The target is muconolactone Delta-isomerase from Actinomycetota: MEFLVRTENTLPPDTPDDVRESLRKGERERAMQLRESGILKRLWRVPGRNATIGLYEAADPAELHDALVSLPMWKWMDITVEALATHPQEKAP

The starting binder is a nanobody: EVKLVESGGGLVQPGGSLRLSCAASGRTDSIDFMGWYRQTPGKQRDLVAGILESGSTTYGDSVKGRFTISRDNTKNTVYLQMNSLKPEDTAVYYCAAFAISVIRRRVDSYWGQGTQVTVSS

Predicted starting complex, target first:
């Protein structure tokens, strides 16, 4: 199943830079593992926002949830998930 | 409130080892990051090593491969194993803890009093 996942970073502005960078480093490391396993397919930055859109492929919503909560920044993310299905027009002969 | 109690500093010869400990007490369930910082006179405190609640670790470039941060799962104690010490590692080492509140949208910081590490022949 494919999912479009929007995450917005809600870290307080007064978060120390080295703590923020440690969180970003841990996030990059975990995201790399998710890419290697095939769960994380692609990431985009949303211009003008501290936000990311990711294309995830997971067997079910529970596998997606486990992947998301494994991210070090999980607690400071506002997350929106859209489950996707093949549009009938994409099945044209 | 979180209190941090440091131990393990001292004088050591180049190539030697020291193990720093930092015990946290109080409302420790809200700590998102614990780490070690060091400061030489006239300079800012620099991150030496940190550990996230997730267990992910990070290190300053000058200590990678020589220093290891770890945490006791059943206690709120963080350790810094310092191996292959060099004179340039001489500094005051501070334990720090940060709690990042979603609800209050602010960061609470807690610091130990510092422990001197001196690497000299």
């Amino acid at each position: 199943m494919e999912f479009l996942v929007r995450t917005e970073n809600t870290l307080p502005p007064d978060t120390p830079d080295d703590v923020r960078e440690s969180l970003r480093k841990g996030e990059r490391e975990r995201a790399m593992q998710l890419r290697e396993s095939g769960i994380l397919k692609r990431l985009w930055r949303v211009p003008g926002r501290n936000a990311t859109i990711g294309l995830y492929e997971a067997a079910d919503p529970a596998e997606l949830h486990d992947a998301l909560v494994s991210l070090p920044m999980w607690k400071w993310m506002d997350i929106t998930v859209e489950a996707l299905a093949t549009h009938p027009q994409e099945k044209a002969p | 409130e979180v209190k941090l109690v440091e131990s393990g500093g001292g004088l050591v010869q180049p190539g030697g080892s020291l193990r720093l400990s930092c015990a946290a007490s109080g409302r420790t369930d809200s700590i998102d990051f614990m780490g070690w910082y060091r400061q030489t006179p006239g300079k800012q405190r620099d991150l030496v090593a940190g550990i996230l609640e997730s267990g992910s670790t990070t290190y300053g470039d000058s200590v990678k491969g020589r220093f290891t941060i770890s945490r006791d799962n059943t206690k709120n104690t963080v350790y810094l194993q310092m191996n292959s010490l060099k004179p340039e590692d001489t500094a005051v080492y501070y334990c720090a803890a940060f709690a990042i509140s979603v609800i209050r949208r602010r960061v609470d910081s807690y610091w130990g009093q510092g422990t001197q590490v001196t690497v000299s022949s």

The target site combines a helical stretch from Asp18 to Glu29, the loop from Thr10 to Pro16, and a loop carrying Pro72, Lys75 and Trp76. The nanobody meets it mainly through its three binding loops, CDR1, CDR2 and CDR3. Numbering is sequential along each chain and follows no antibody scheme.

Each round changes the best nanobody so far, called the template. All structures and binding effects here are computed predictions, not laboratory measurements.

## Round 1: Three positions in CDR1 and CDR2

Asp32Tyr, Leu52Pro and Thr58Phe together give a predicted loss. Asp32 forms a salt bridge with target Lys75, whereas the neutral tyrosine hydrogen-bonds to target Thr15. Pro52 trades target Ser22 for Pro72, and Phe58 adds contact with target Lys25. The whole nanobody shifts, and no single change can be blamed.

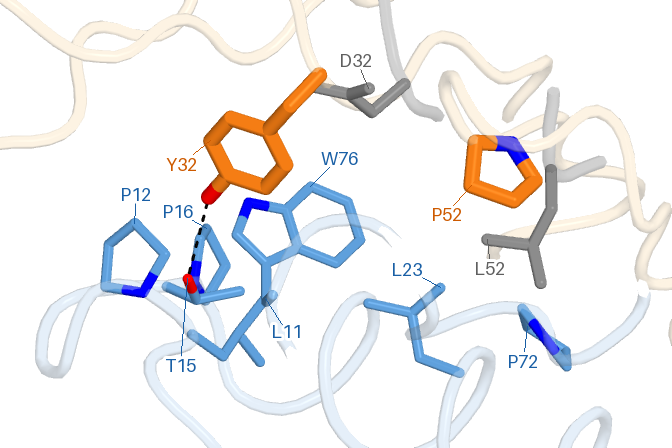
Asp32Tyr and Leu52Pro near target Thr15, Leu23, Pro72 and Trp76, with old side chains gray, new ones orange and target residues blue. Dashes in these pictures mark polar contacts in a single prediction; the discussion ignores those that don't recur across predictions.

## Round 2: Positions 33 and 52

With Phe33Leu and Leu52His, the nanobody is far less likely to bind, by the model. In the template, Phe33 and Leu52 cover Val19, Ser22 and Leu23 on the target helix. A smaller side chain paired with a more polar one may cover this patch poorly, but the variant cannot be placed reliably.

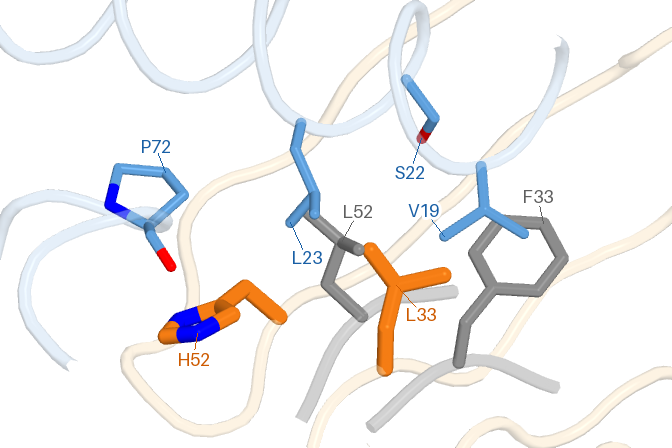
Leu52His and Phe33Leu beside target Val19, Ser22, Leu23 and Pro72.

## Round 3: Serine at 57

Thr57Ser leaves predicted binding about level, and the template stays. The hydrogen bond to target Lys25 involves backbone and survives removal of the methyl group, although neighboring Thr58 stops resting against target Ser22.

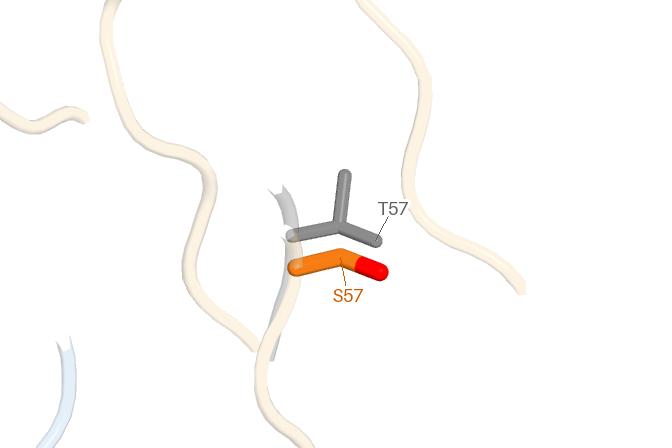
Thr57Ser, with no target residue near enough to draw.

## Round 4: Lysine at 52

Leu52Lys alone causes a large predicted loss. No dependable binding geometry emerges. A plausible reason is the cost of burying a charge where leucine lies against target Ser22 and Leu23.

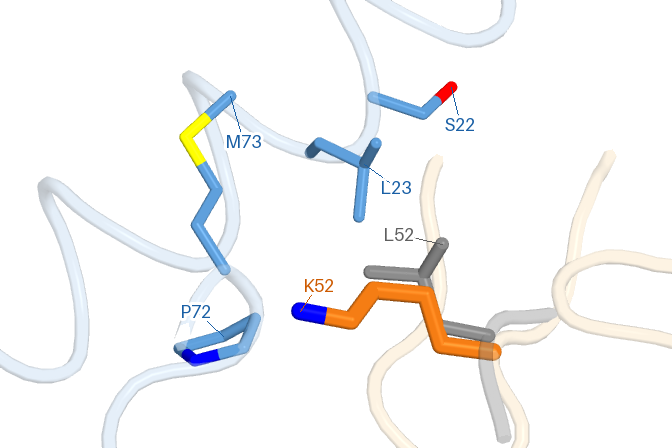
Leu52Lys laid onto the template's pose, near target Ser22, Leu23, Pro72 and Met73.

## Round 5: Three smaller side chains

Phe33Ile, Leu52Val and Glu53Ser make binding less likely, by the model. The variant's placement is uncertain, but shortening these side chains could loosen the packing on the target helix and remove the salt bridge from Glu53 to target Lys75.

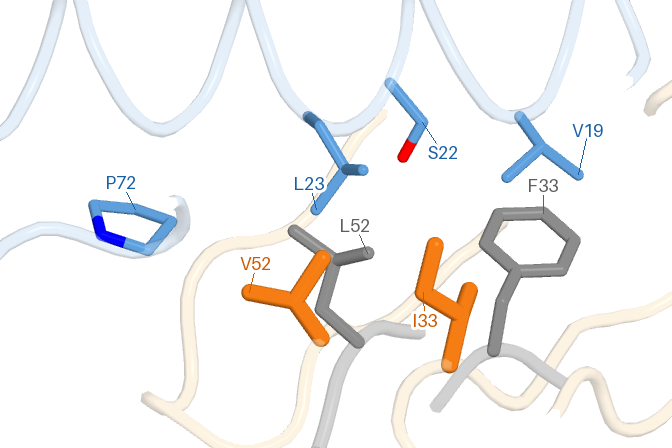
Leu52Val and Phe33Ile with target Val19, Ser22, Leu23 and Pro72.

## Round 6: Two changes in CDR3

Ile100Leu and Arg105Lys bring a predicted gain. Leu100 keeps isoleucine's contacts with target Leu11, Pro12 and Trp76, including the backbone hydrogen bond to Trp76, and also reaches target Thr15 and Val19. Position 105 only grazes the target with either residue. Broader nonpolar packing may explain the result, though neither change is tested alone. Both enter the template.

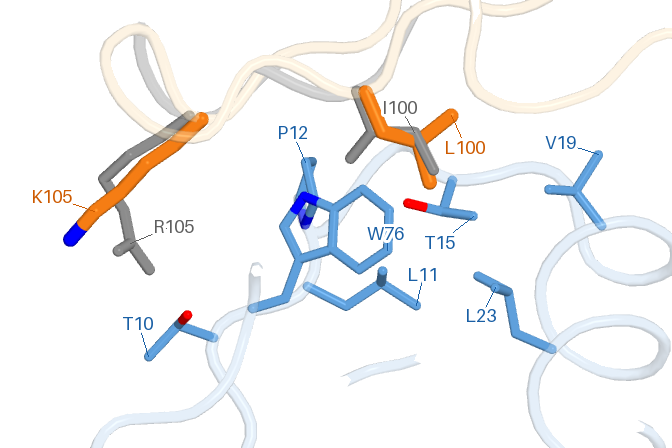
Ile100Leu and Arg105Lys near target Leu11, Pro12, Thr15, Val19 and Trp76.

## Round 7: Nonpolar residues at 32 and 54

Pairing Asp32Ile with Ser54Leu produces a large predicted loss. Ile32 still touches target Trp76 but cannot form the salt bridge to target Lys75. Leu54 finds a new contact with target Ser70, while the binder's Leu100 loses its backbone hydrogen bond and part of its packing. Changes in one loop can evidently disturb another.

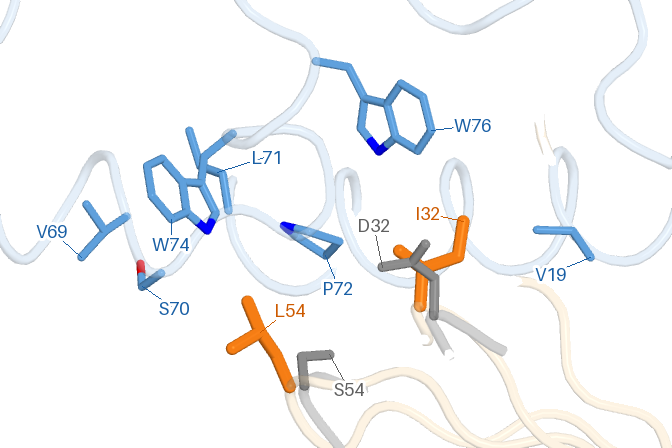
Asp32Ile and Ser54Leu with target Val19, Ser70, Pro72 and Trp76.

## Round 8: Neighbors in CDR1

The model finds a variant with Asp32Leu and Phe33Thr much less likely to bind. The salt bridge to target Lys75 disappears again, as does the backbone bond from Leu100 to target Trp76. Thr33 keeps target Val19 but no longer reaches Ser22. The parallel with round 7 suggests that the charge at 32 matters.

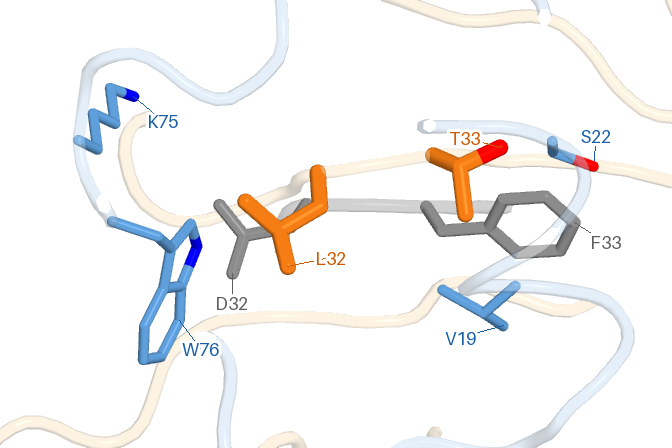
Asp32Leu and Phe33Thr beside target Val19, Ser22, Lys75 and Trp76.

## Round 9: Glutamine at 33

Phe33Gln by itself is a predicted loss. Like threonine, glutamine touches target Val19 but misses Ser22. The broad aromatic ring probably covers this helix face better, which also fits the results for variants carrying leucine or isoleucine here.

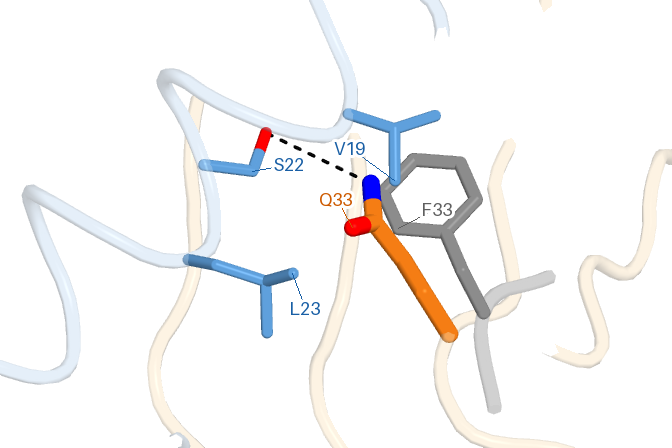
Phe33Gln next to target Val19, Ser22 and Leu23.

## Round 10: Positions 56 and 100

Ser56Phe with Leu100Ile makes little predicted difference, so neither is kept. Phe56 lies across target Lys25, Gly26 and Glu29, a region serine hardly reaches. Meanwhile, Ile100 gives up target Thr15 and Val19, and Thr57 loses its bond to target Lys25. These effects may cancel.

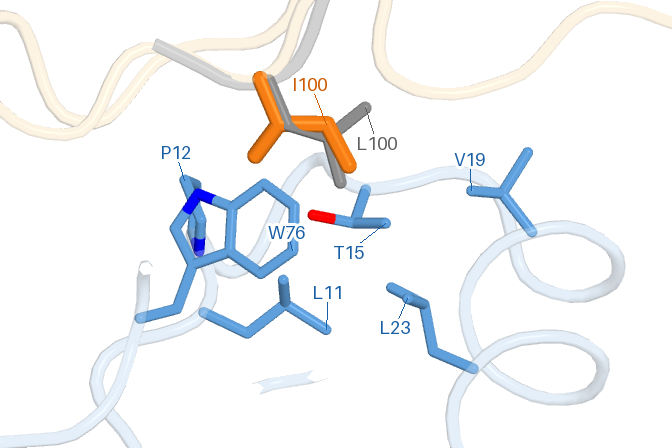
Leu100Ile among target Leu11, Pro12, Thr15, Val19 and Trp76.

## Round 11: Three positions in CDR2 and CDR3

Glu53Arg, Leu100Ile and Val102Pro make the nanobody more likely to bind, by the model, and all three carry forward. Pro102 touches target Trp76 as well as Lys75, and its ring may stiffen CDR3. Hydrogen bonds appear from Ser56 to target Glu29 and from Thr58 to target Ser22.

The other two changes are harder to interpret. Glu53 has no stable contact in the outgoing template, and arginine puts a positive charge near the equally positive target Lys75. Ile100 again covers less surface than leucine. The credit belongs to the combination.

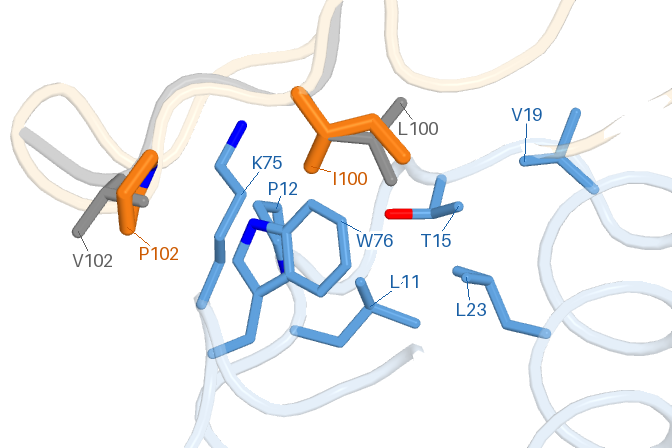
Leu100Ile and Val102Pro near target Leu11, Pro12, Lys75 and Trp76.

## Round 12: Branched side chains

Ser56Thr, Thr58Ile and Pro102Leu lead to a predicted loss. Positions 56 and 58 exchange their hydrogen bonds to target Glu29 and Ser22 for simple packing, and Leu102 only brushes target Lys75 and Trp76. Either the missing polar bonds or the looser CDR3 contact could be responsible.

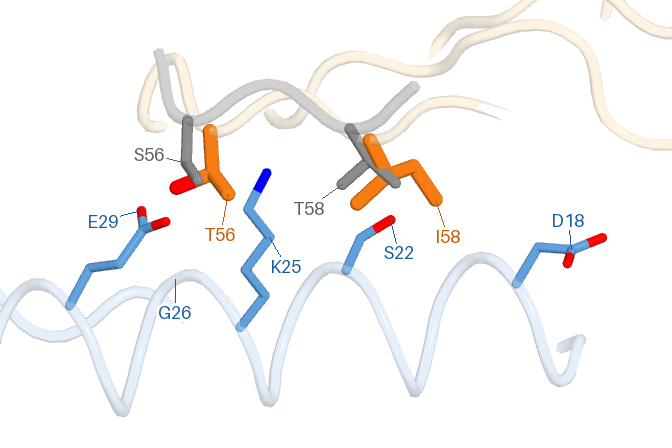
Ser56Thr and Thr58Ile along target Ser22, Lys25, Gly26 and Glu29.

## Round 13: One change in each loop

Combining Asp32Tyr, Thr58Ser and Phe98Met gives a large predicted loss. Without a trustworthy structure, only the old contacts offer clues. The variant lacks both the acidic partner for target Lys75 and the aromatic ring that sits on target Pro16 and Val19.

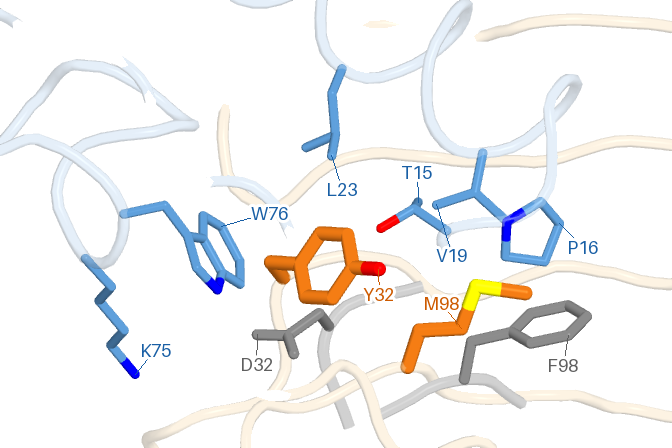
Asp32Tyr and Phe98Met with target Pro16, Val19, Lys75 and Trp76.

## Round 14: Tyrosine at 54

Ser54Tyr lowers the modelled likelihood of binding. Tyrosine settles against target Pro72, which serine only skims, but the binder loses its hydrogen bonds to target Lys25 and Glu29, and Phe33 leaves target Ser22. Accommodating the ring may displace its neighbors.

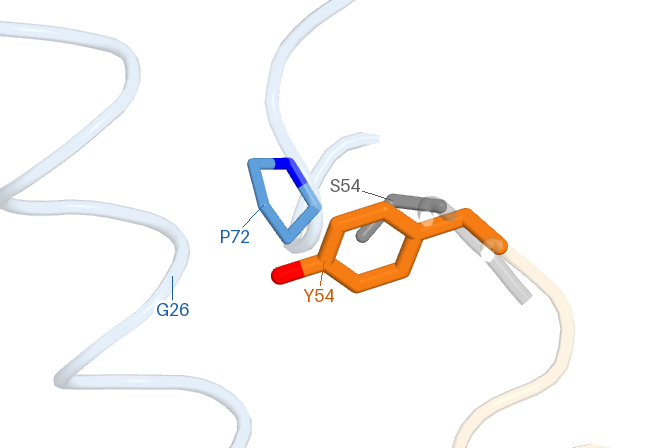
Ser54Tyr near target Gly26 and Pro72.

## Round 15: Positions 52 and 107

After Leu52Met and Val107Lys, binding is far less likely, by the model, and the new contacts cannot be assigned with confidence. Val107 lies on target Asp14, Thr15 and Pro16, where a long, charged side chain may fit badly despite the nearby acid. Methionine could equally upset the packing against target Leu23.

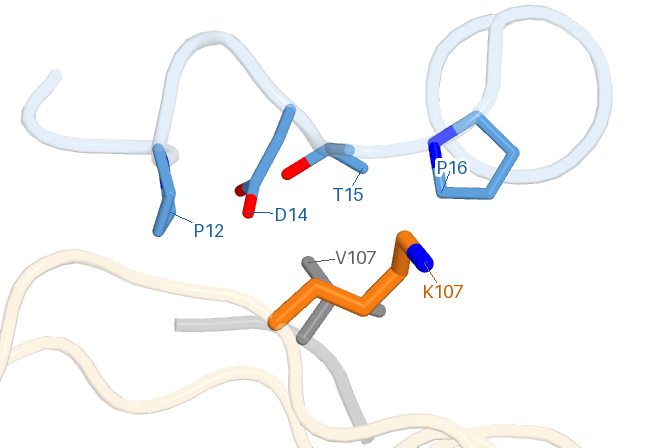
Val107Lys beside target Pro12, Asp14, Thr15 and Pro16.

## Round 16: Threonine at 104

Arg104Thr yields a predicted gain and joins the template. Neither residue holds a lasting contact with the target, so the effect appears indirect. Adjacent Lys105 now hydrogen-bonds to target Thr10 and rests on target Pro12, while Val107 releases target Thr15. Threonine may favor a slightly different CDR3 shape.

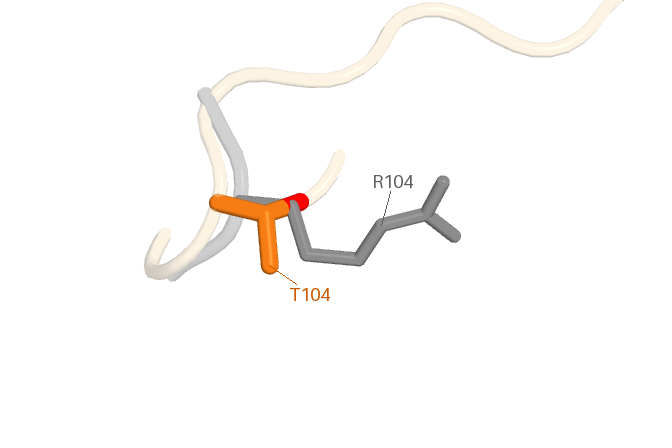
Arg104Thr, with no target residue close enough to show.

## Round 17: Three charged residues

Ser56Arg, Thr58Glu and Pro102Asp result in a predicted loss. Arg56 and Glu58 form salt bridges with target Glu29 and Lys25, respectively, and Asp102 touches target Lys75 without forming one. However, the binder's Phe33, Thr57 and Lys105 all give up contacts. The new charge pairs may not repay those losses and the cost of shedding water.

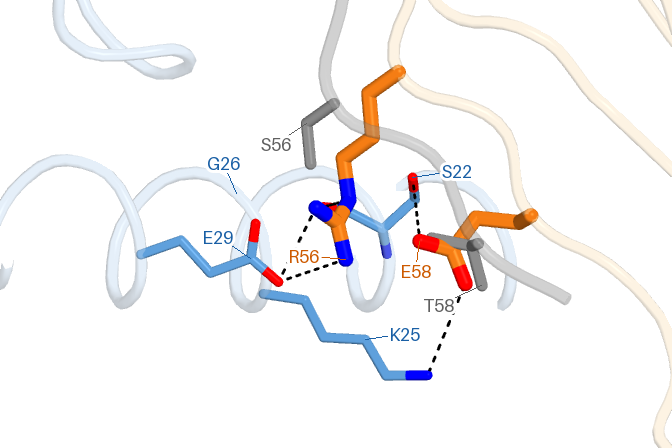
Ser56Arg and Thr58Glu facing target Ser22, Lys25, Gly26 and Glu29.

## What the predictions favor

The best design overall is the template from round 16: EVKLVESGGGLVQPGGSLRLSCAASGRTDSIDFMGWYRQTPGKQRDLVAGILRSGSTTYGDSVKGRFTISRDNTKNTVYLQMNSLKPEDTAVYYCAAFAISPITKRVDSYWGQGTQVTVSS

It differs from the start by Glu53Arg, Val102Pro, Arg104Thr and Arg105Lys. The overall predicted gain is large, with moderate confidence in the modelled interface.

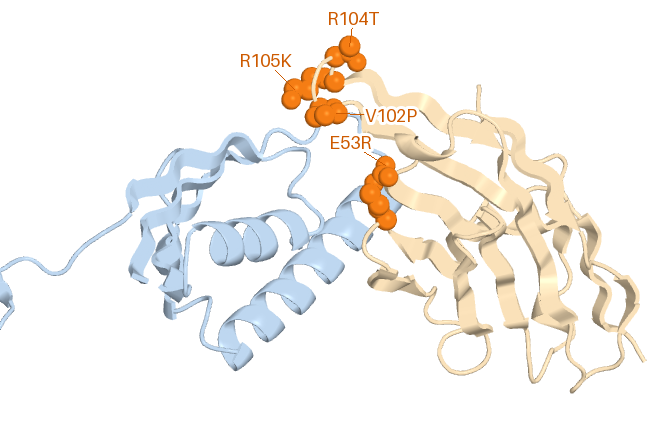
The final complex, with the target pale blue, the binder pale orange and side chains that differ from the start as orange spheres.

The predictions favor keeping a nonpolar core on the binder: Phe33 and Leu52 against the target helix, Phe98 over target Pro16 and Val19, isoleucine or leucine at 100 beside target Trp76, and Val107 on the target loop around Pro12. Around that core, they favor an acid at 32 for target Lys75 and small hydroxyl side chains at 56 and 58 for target Glu29 and Ser22. In CDR3 they favor Pro102, Thr104 and Lys105, of which only Thr104 is tested alone.

Single changes argue against lysine at 52, glutamine at 33 and a bulky ring at 54. Combined changes also caution against removing the charge at 32 or shrinking the core. Added bulk or extra salt bridges bring no predicted advantage in the variants where they cost the binder its existing hold on the target helix.